The target is a DUF7352 domain-containing protein from Bacillales, and the sequence here may be just one domain of it. Its binding site combines strands, a short helix and nearby loops.

Target sequence: MNNTIWKYVLKAGTLNEIDMPFGCELLSVETQGEDIVIYALVNTKEDKQQKVEVRTYGTGHDIDTNLTNGYKFLGTANLQAQSLMFHVFYKKTSTSH

Starting design, a 63-residue minibinder: NNLSPRERPLLSARAGDARLIRFFRRAIAAGKLSGDEEETARENVPALQRAFRRSLRQFRALQ

Predicted complex (target, then binder):
């Protein structure tokens, strides 16, 4: 078992779909420069992948019903250059690769 | 109305936390979530409450 923390940089947009080693644990979200990044604890020996859907919502954005489909709150990210705060949610799917 | 650049994001975070807490509570109360969906929604509420308290503490520290 080789657990390591990996960083994933979010692309612009409400939904990011990220492949992570199966059994990953989402740890935190933060801002690095103009990027929102997430950290996950992963087993580097795990060959199976799972899709992690990450949804970001800024202040004033419409909250849609997707959030009630099993999305878990991860944390907030402050993009100070834009004076924007984002709430970040995620859902791990059971898709195996 | 005279919020500093450091205060403005904290006020936005608190408003968003409160709005999301209400959203999940209403979804739970409506009774239409599956067991797994409801469990996740119920876990989100205290997590957002912790975020709300953190933002409030940080805002107070600037006063």
């Amino acid at each position: 078992m080789n657990n390591t923390i990996w960083k994933y940089v979010l692309k612009a947009g409400t939904l990011n779909e990220i492949d992570m080693p199966f059994g990953c644990e989402l740890l935190s979200v933060e801002t690095q420069g103009e990027d929102i990044v997430i950290y996950a604890l992963v087993n580097t020996k795990e060959d199976k992948q799972q899709k992690v859907e990450v949804r970001t919502y800024g202040t004033g954005h419409d909250i849609d019903t997707n959030l009630t489909n099993g999305y878990k709150f991860l944390g907030t990210a402050n993009l100070q250059a834009q004076s924007l705060m984002f709430h970040v949610f995620y859902k791990k799917t059971s898709t195996s690769h | 109305n005279n919020l500093s650049p450091r205060e403005r994001p904290l006020l936005s975070a608190r408003a968003g936390d409160a709005r999301l807490i209400r959203f999940f509570r209403r979804a739970i109360a409506a009774g239409k979530l599956s067991g797994d969906e409801e469990e996740t929604a119920r876990e989100n509420v205290p997590a957002l409450q912790r975020a709300f308290r953190r933002s409030l503490r940080q805002f107070r520290a600037l006063q």

All structures and binding effects here are computed rather than measured. Edited residues always belong to the binder, and the residues they touch belong to the target.

In the starting design, the binder's first helix lies against the target's Ile63, Leu67, Met85, His87 and Phe89, and its second runs along Asn69 to Phe73. Each candidate is made from, and compared with, the current lead, which at first is the starting design.

## Candidate 1: positions 24 and 37

The edits are phenylalanine 24 to methionine and glutamate 37 to lysine. Phe24 packs against Leu67 and Phe89, and Glu37 against Asn69. Is this variant predicted to bind less well than the current lead?

Yes, far less well, and it finds no reliable placement on the target. Losing a ring from a hydrophobic patch may be the cause, though the charge reversal could contribute.

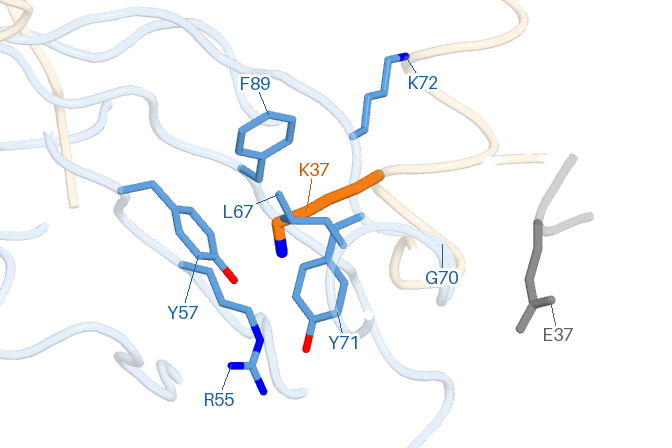
Glutamate 37 to lysine, overlaid on the earlier pose near Gly70, Tyr71 and Lys72, with the old side chain gray, the new one orange and target residues blue. The close-ups each come from a single predicted structure, whose polar contacts are dashed; the text counts only contacts that most of the models share.

## Candidate 2: positions 9 and 12

In the first helix, proline 9 goes to threonine and serine 12 to alanine. Pro9 rests on Asn78 and Met85, and Ser12 on Thr59. Does this weaken or strengthen predicted binding?

It strengthens it, and this becomes the current lead. Thr9 meets Asn78, Gln80, Ser83 and Leu84, while Ala12 only grazes Thr59 and Met85. The wider contact may help, as may replacing proline and serine with residues that sit more comfortably within a helix.

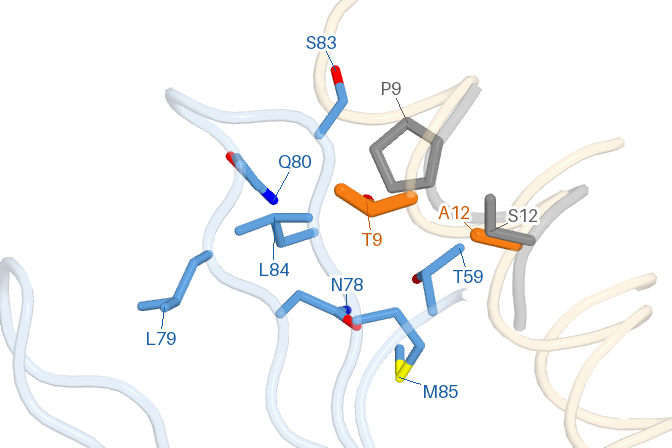
Proline 9 to threonine and serine 12 to alanine, with Thr59, Asn78, Ser83 and Met85.

## Candidate 3: positions 5 and 13

Proline 5 to tryptophan comes with alanine 13 to tyrosine, both in the first helix. Pro5 brushes Gln80 and Ser83, and Ala13 sits against Met85. Is this a predicted gain or loss?

Seemingly a large loss. Trp5 finds no lasting contact, and Tyr13 stays on Met85. The binder's Asn44 gains packing on Phe73, but its Thr9 leaves Asn78 and Ser83, so the added bulk may dislodge this end of the helix.

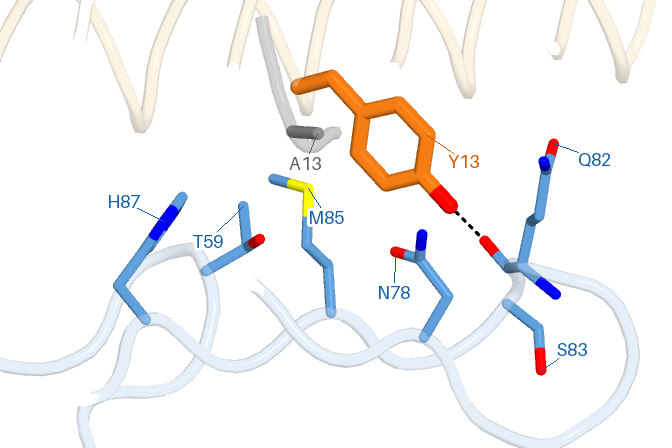
Alanine 13 to tyrosine, with Gln82, Met85 and His87.

## Candidate 4: positions 19 and 47

Here the edits are arginine 19 to asparagine and alanine 47 to serine. Arg19 hydrogen-bonds to the His61 backbone and lies against Ile63, while Ala47 skims Phe73. Is the pair a help, a hindrance or neither for modelled binding?

A hindrance. Asn19 loses the hydrogen bond and hardly reaches Ile63, and Ser47 still skims Phe73. Both new residues are less suited to a helix, which may matter alongside the lost contact.

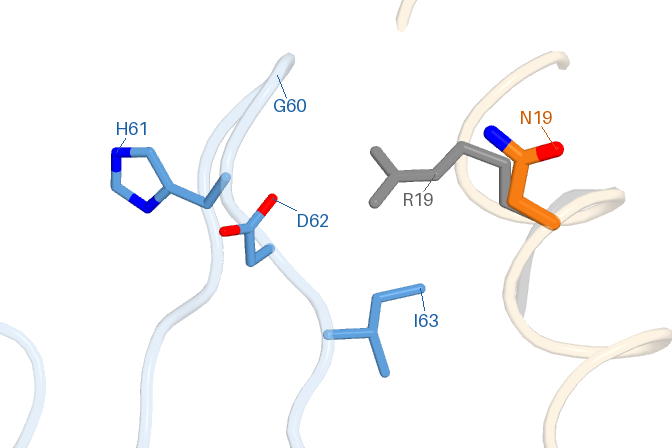
Arginine 19 to asparagine, with His61 and Ile63.

## Candidate 5: positions 16 and 44

Glycine 16 to threonine joins asparagine 44 to tyrosine. Gly16 lightly touches His87. Asn44, in the second helix, hydrogen-bonds to the backbone of Tyr71 and Phe73 and packs against Lys72. Would these edits make predicted binding worse or better?

Much worse, with no dependable bound arrangement. An asparagine amide can both donate and accept hydrogen bonds along a strand's backbone, which tyrosine probably cannot copy in that space. Thr16 may also crowd the target.

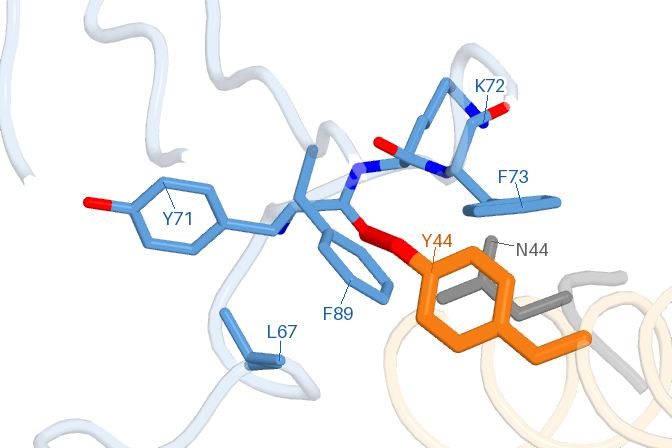
Asparagine 44 to tyrosine, with Tyr71, Lys72 and Phe73.

## Candidate 6: positions 8 and 51

Arginine 8 goes to lysine and alanine 51 to leucine. Arg8 leans on Ser83, and Ala51 on Phe73. Is computed binding worse or better?

Worse. Leu51 stays on Phe73 and the binder's Asn44 gains packing there, but Lys8 has no stable partner and the binder's Thr9 also loses Ser83. The first helix's looser hold may outweigh anything the leucine adds.

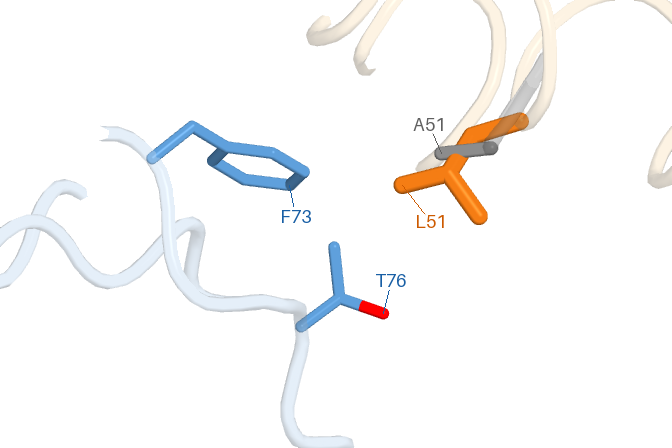
Alanine 51 to leucine, with Phe73 and Thr76.

## Candidate 7: positions 5 and 43

The edits are proline 5 to alanine and glutamate 43 to isoleucine. Pro5 grazes Gln80 and Ser83, and Glu43 grazes Lys72. Is this variant expected to bind less well than the current lead?

Yes, less well. Ala5 and Ile43 keep faint contacts with Ser83 and Lys72 respectively, and the binder's Thr9 slips off Ser83. Proline may help shape the start of the helix, or glutamate may offer Lys72 a useful opposite charge.

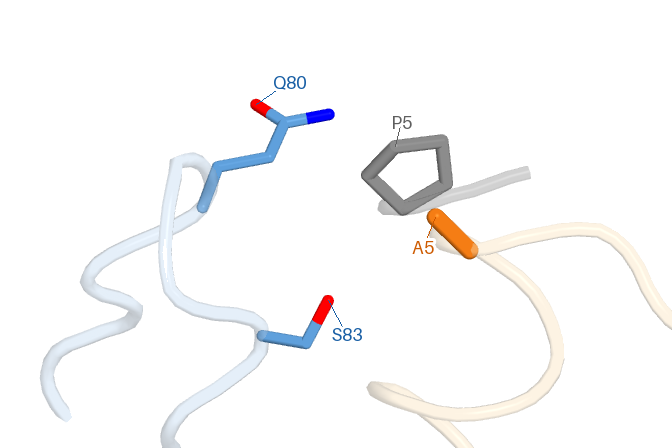
Proline 5 to alanine, with Gln80 and Ser83.

## Candidate 8: positions 12 and 47

Alanine 12 and alanine 47 both go to leucine. Ala12 just reaches Thr59 and Met85, and Ala47 just reaches Phe73. Does this weaken or strengthen modelled binding?

Neither; it is about steady, and the current lead stays. Leu12 packs against Thr59 and Leu47 against Lys72. These positions seem to have room for bulk, but hydrophobic contact with polar partners may earn little.

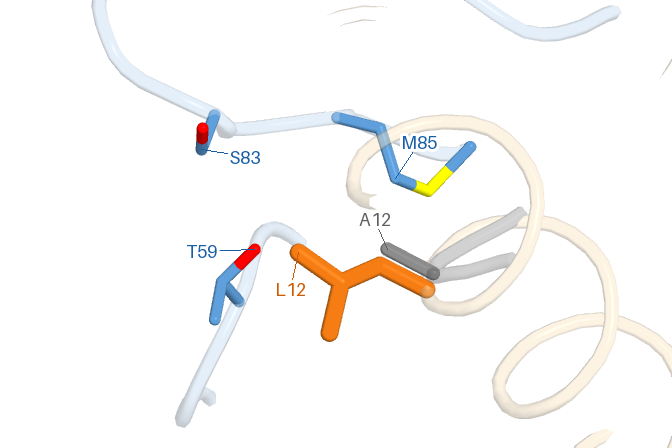
Alanine 12 to leucine, with Thr59, Ser83 and Met85.

## Candidate 9: positions 17 and 46

Aspartate 17 to tyrosine comes with proline 46 to arginine. Asp17 hydrogen-bonds with His87, while Pro46, in the second helix, has no regular target contact. Is this a gain or a loss for predicted binding?

Seemingly a gain, and both edits enter the current lead. Tyr17 hydrogen-bonds to Thr76 and packs against Thr76 and His87. The binder's Thr9 trades Ser83 for Met85, and its Ala51 leaves Phe73.

Tyrosine's ring and hydroxyl plausibly suit this partly polar patch. Arg46 makes no lasting contact, but removing a proline could steady the helix, so neither edit can take sole credit.

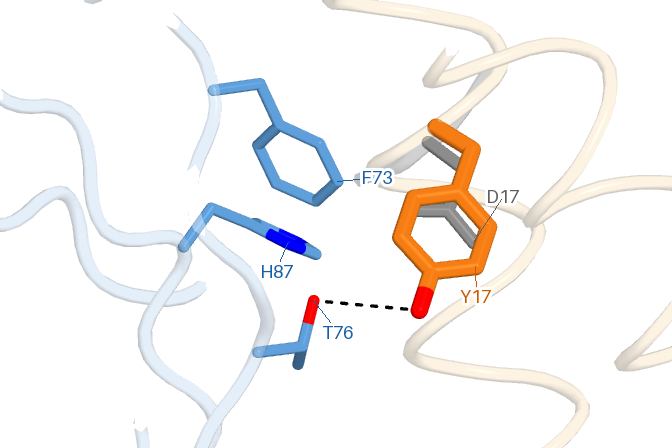
Aspartate 17 to tyrosine, with Phe73, Thr76 and His87.

## Candidate 10: positions 6 and 13

Arginine 6 goes to serine and alanine 13 to isoleucine. Arg6 has no consistent partner, and Ala13 rests on Met85. Is this a predicted help or hindrance?

Neither, really, so the edits are dropped. Ser6 stays free and Ile13 packs against Gln82 instead. The binder's Ser55 and Phe59 gain backbone hydrogen bonds with Gln82, and its Ala51 regains Phe73, but its Thr9 loses Met85. The exchanges may cancel out.

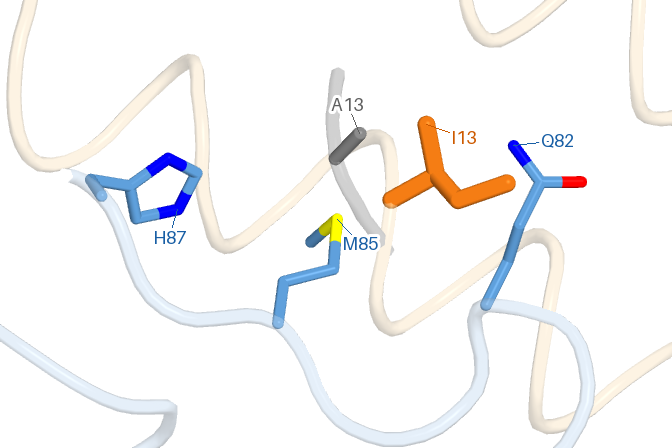
Alanine 13 to isoleucine, with Gln82, Met85 and His87.

## Candidate 11: positions 44 and 48

Asparagine 44 to glutamine joins leucine 48 to tyrosine. Asn44 bonds to the backbone of Tyr71 and Phe73, and Leu48, a helical turn away, packs against Phe73. Would predicted binding be worse or better?

Far worse, and no convincing complex emerges. Glutamine keeps the amide but is one carbon longer, perhaps too long for those bonds. Tyr48 could also crowd Phe73.

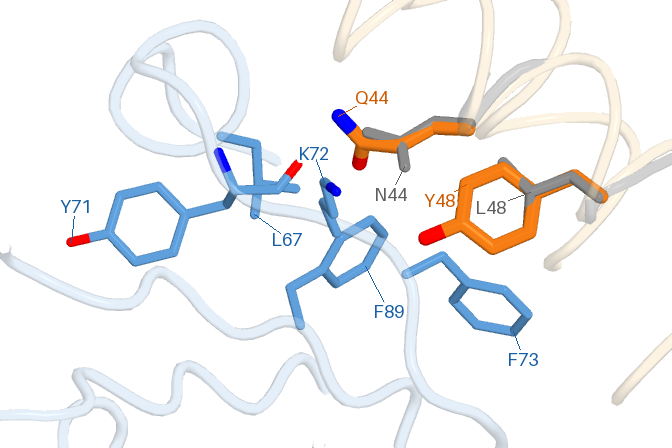
Asparagine 44 to glutamine and leucine 48 to tyrosine, overlaid on the earlier pose near Tyr71, Lys72 and Phe73.

## Candidate 12: positions 5 and 16

The edits are proline 5 to glutamate and glycine 16 to leucine. Pro5 now has no steady partner, and Gly16 brushes His87. Is modelled binding worse or better?

Much worse. Yet Glu5 hydrogen-bonds to Ser83, Leu16 packs against Gly58 and His87, and the binder's Ala13 gains a backbone hydrogen bond with His87. These contacts do not explain the loss. As in candidate 5, a side chain at 16 may hinder the helix's close approach.

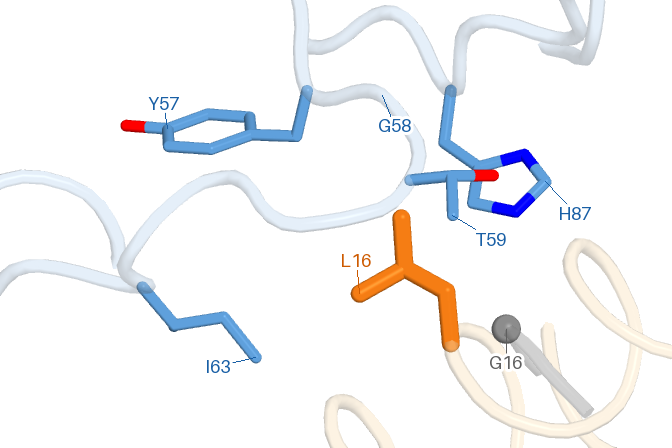
Glycine 16 to leucine, with Gly58, Thr59 and His87.

## Candidate 13: positions 36 and 37

In the second helix, aspartate 36 goes to glutamate and glutamate 37 to glutamine. Asp36 has no lasting contact, and Glu37 lies against Asn69. Is this variant predicted to bind less well than the current lead?

No, about as well, and it is not kept. Glu36 remains free, while Gln37 hydrogen-bonds to Asn69. A negative charge at 37 appears unnecessary, and a bond at the rim may add little because water competes for it.

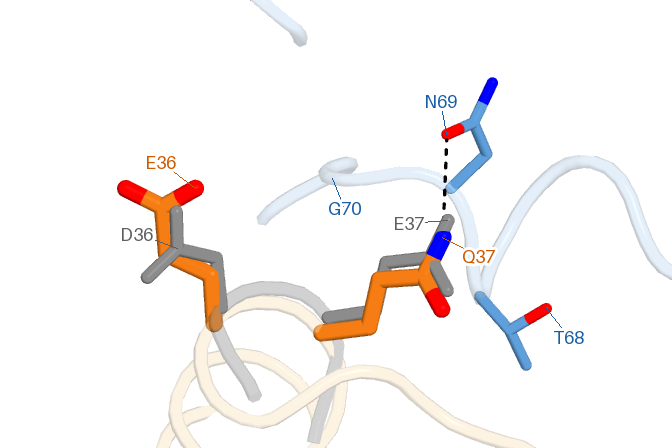
Aspartate 36 to glutamate and glutamate 37 to glutamine, with Thr68, Asn69 and Gly70.

## Candidate 14: positions 24 and 33

Phenylalanine 24 to serine comes with leucine 33 to isoleucine. Phe24 covers Leu67 and Phe89, and Leu33, in the binder's loop, touches Thr68. Does this weaken or strengthen computed binding?

It weakens it greatly. Ile33 keeps Thr68, but Ser24 loses Phe89 and scarcely reaches Leu67. A small polar residue probably leaves this hydrophobic patch unfilled.

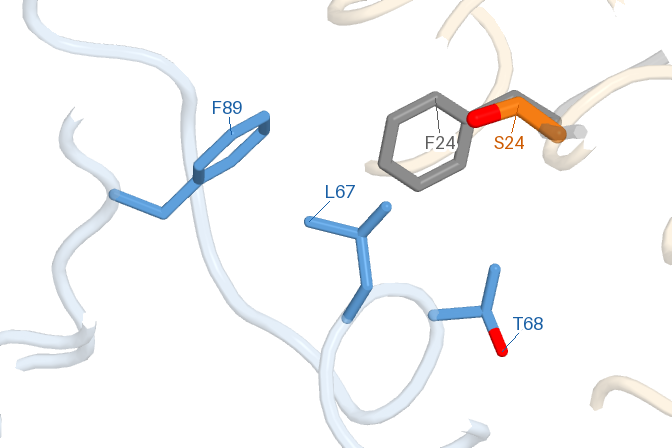
Phenylalanine 24 to serine, with Leu67, Thr68 and Phe89.

## Candidate 15: positions 33 and 48

Leucine 33 goes to phenylalanine and leucine 48 to isoleucine. Leu33 rests on Thr68, and Leu48 on Phe73. Is this a predicted gain or loss?

Seemingly a wash, leaving the current lead in place. Both new residues keep the same partners. Position 33 appears to have room for a ring, and isoleucine offers Phe73 much the same size and chemistry as leucine.

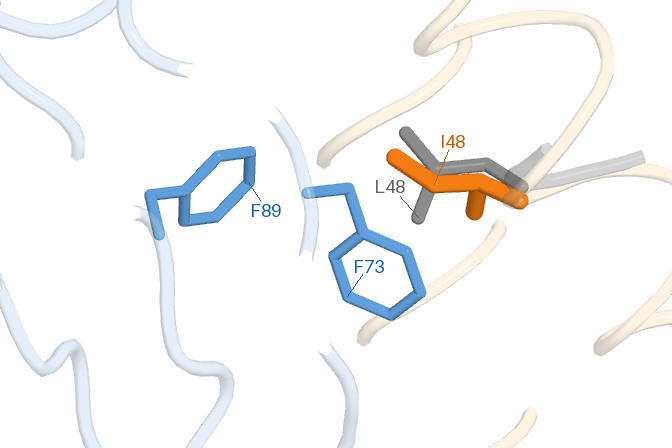
Leucine 48 to isoleucine, with Phe73 and Phe89.

## Candidate 16: positions 24 and 44

Phenylalanine 24 to leucine joins asparagine 44 to serine. Phe24 packs against Leu67 and Phe89, and Asn44 bonds to the backbone of Tyr71 and Phe73. Do the edits help or hinder modelled binding?

They hinder it. Leu24 reaches only Leu67, and Ser44 bonds only to Phe73. The binder's Thr40 gains Tyr71 while its Leu33 loses Thr68. Each smaller residue seems to do just part of its predecessor's job.

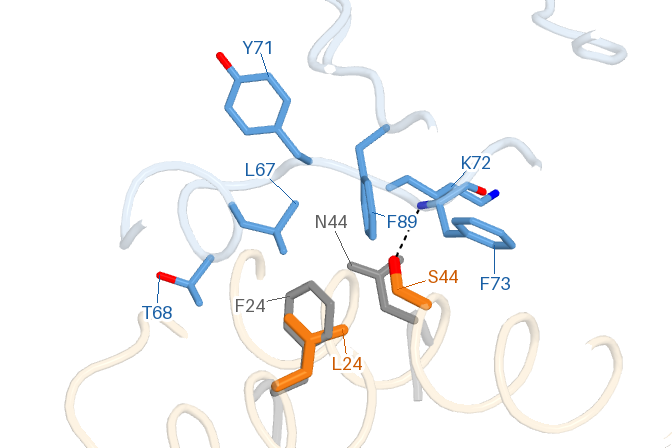
Phenylalanine 24 to leucine and asparagine 44 to serine, with Leu67, Tyr71, Phe73 and Phe89.

## Candidate 17: positions 44 and 48

The edits are asparagine 44 to glutamate and leucine 48 to tryptophan. Asn44 holds the backbone of Tyr71 and Phe73, and Leu48 lies on the Phe73 side chain. Would predicted binding be worse or better?

Far worse, with no trustworthy placement. A charged glutamate cannot donate a hydrogen bond as the amide does, and tryptophan may be too large here. Either could be responsible.

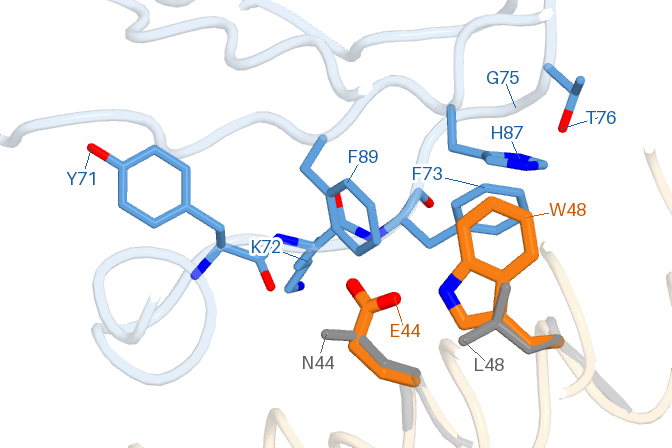
Asparagine 44 to glutamate and leucine 48 to tryptophan, overlaid on the earlier pose near Tyr71, Phe73 and Phe89.

## Candidate 18: positions 17 and 33

Tyrosine 17 goes to phenylalanine and leucine 33 to glutamate. Tyr17 packs against Thr76 and His87 and hydrogen-bonds to Thr76, while Leu33 touches Thr68. Is expected binding worse or better?

Worse. Phe17 keeps the packing but lacks the hydrogen bond, Glu33 stays on Thr68, and the binder's Asn44 gains packing on Phe73. The missing hydroxyl may matter, though a charge at 33 could also carry a cost.

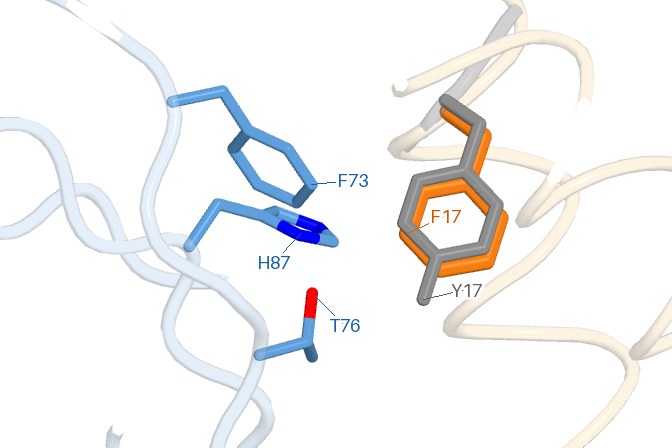
Tyrosine 17 to phenylalanine, with Phe73, Thr76 and His87.

## Candidate 19: positions 19 and 37

Arginine 19 to serine comes with glutamate 37 to histidine. Arg19 bonds to the His61 backbone and lies on Ile63, and Glu37 touches Asn69. Is this variant predicted to bind less well than the current lead?

No, about as well, and the current lead stays. Ser19 only grazes Ile63, and His37 packs against Asn69 and Gly70. The binder's Phe23 loses Leu67, and its Leu33 loses Thr68. Either His37 compensates, or Arg19 matters less than candidate 4 might suggest.

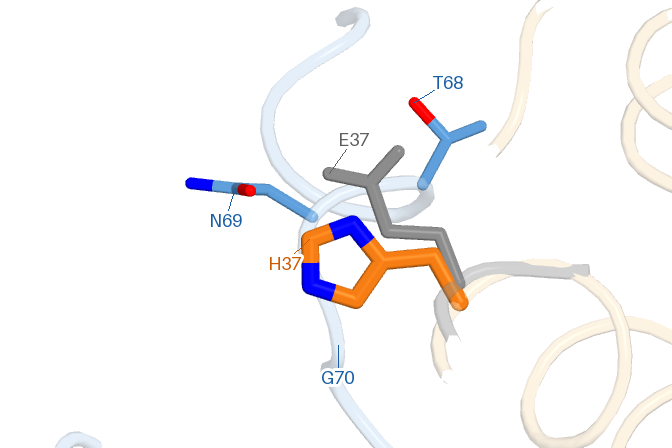
Glutamate 37 to histidine, with Thr68, Asn69 and Gly70.

## What the target wants

The best design overall is candidate 9, which carries proline 9 to threonine, serine 12 to alanine, aspartate 17 to tyrosine and proline 46 to arginine. It is predicted to bind far better than the starting design, with a confidently modelled interface.

Final design: NNLSPRERTLLAARAGYARLIRFFRRAIAAGKLSGDEEETARENVRALQRAFRRSLRQFRALQ

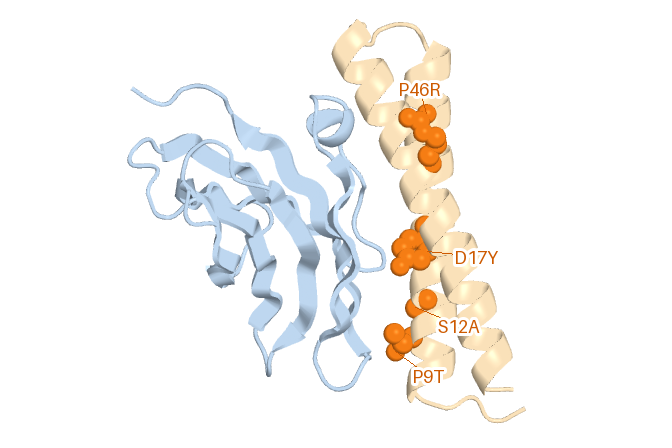
The whole final complex, with the target pale blue, the binder pale orange and side chains that differ from the start as orange spheres.

The predictions favor a hydrophobic face on the binder's first helix, where Leu20, Phe23 and Phe24 together cover the target's Ile63, Leu67 and Phe89. The first two are never edited, but every candidate replacing Phe24 fares worse. Nearby, they favor tyrosine at 17, with a ring against His87 and a hydroxyl for Thr76, and threonine at 9 beside Asn78 and Met85.

On the second helix, they favor asparagine at 44 to bond with the backbone of the target's Tyr71 and Phe73, and leucine or isoleucine at 48 against the Phe73 ring. Binder positions 12, 33, 37 and 47 each accept some variety.

Because the edits come in pairs, each single-position lesson remains an inference. With that caution, the predictions argue against replacing the binder's Pro5, Gly16, Phe24 or Asn44, and against large aromatic residues at 13 or 48. They favor a close fit over simply adding contacts.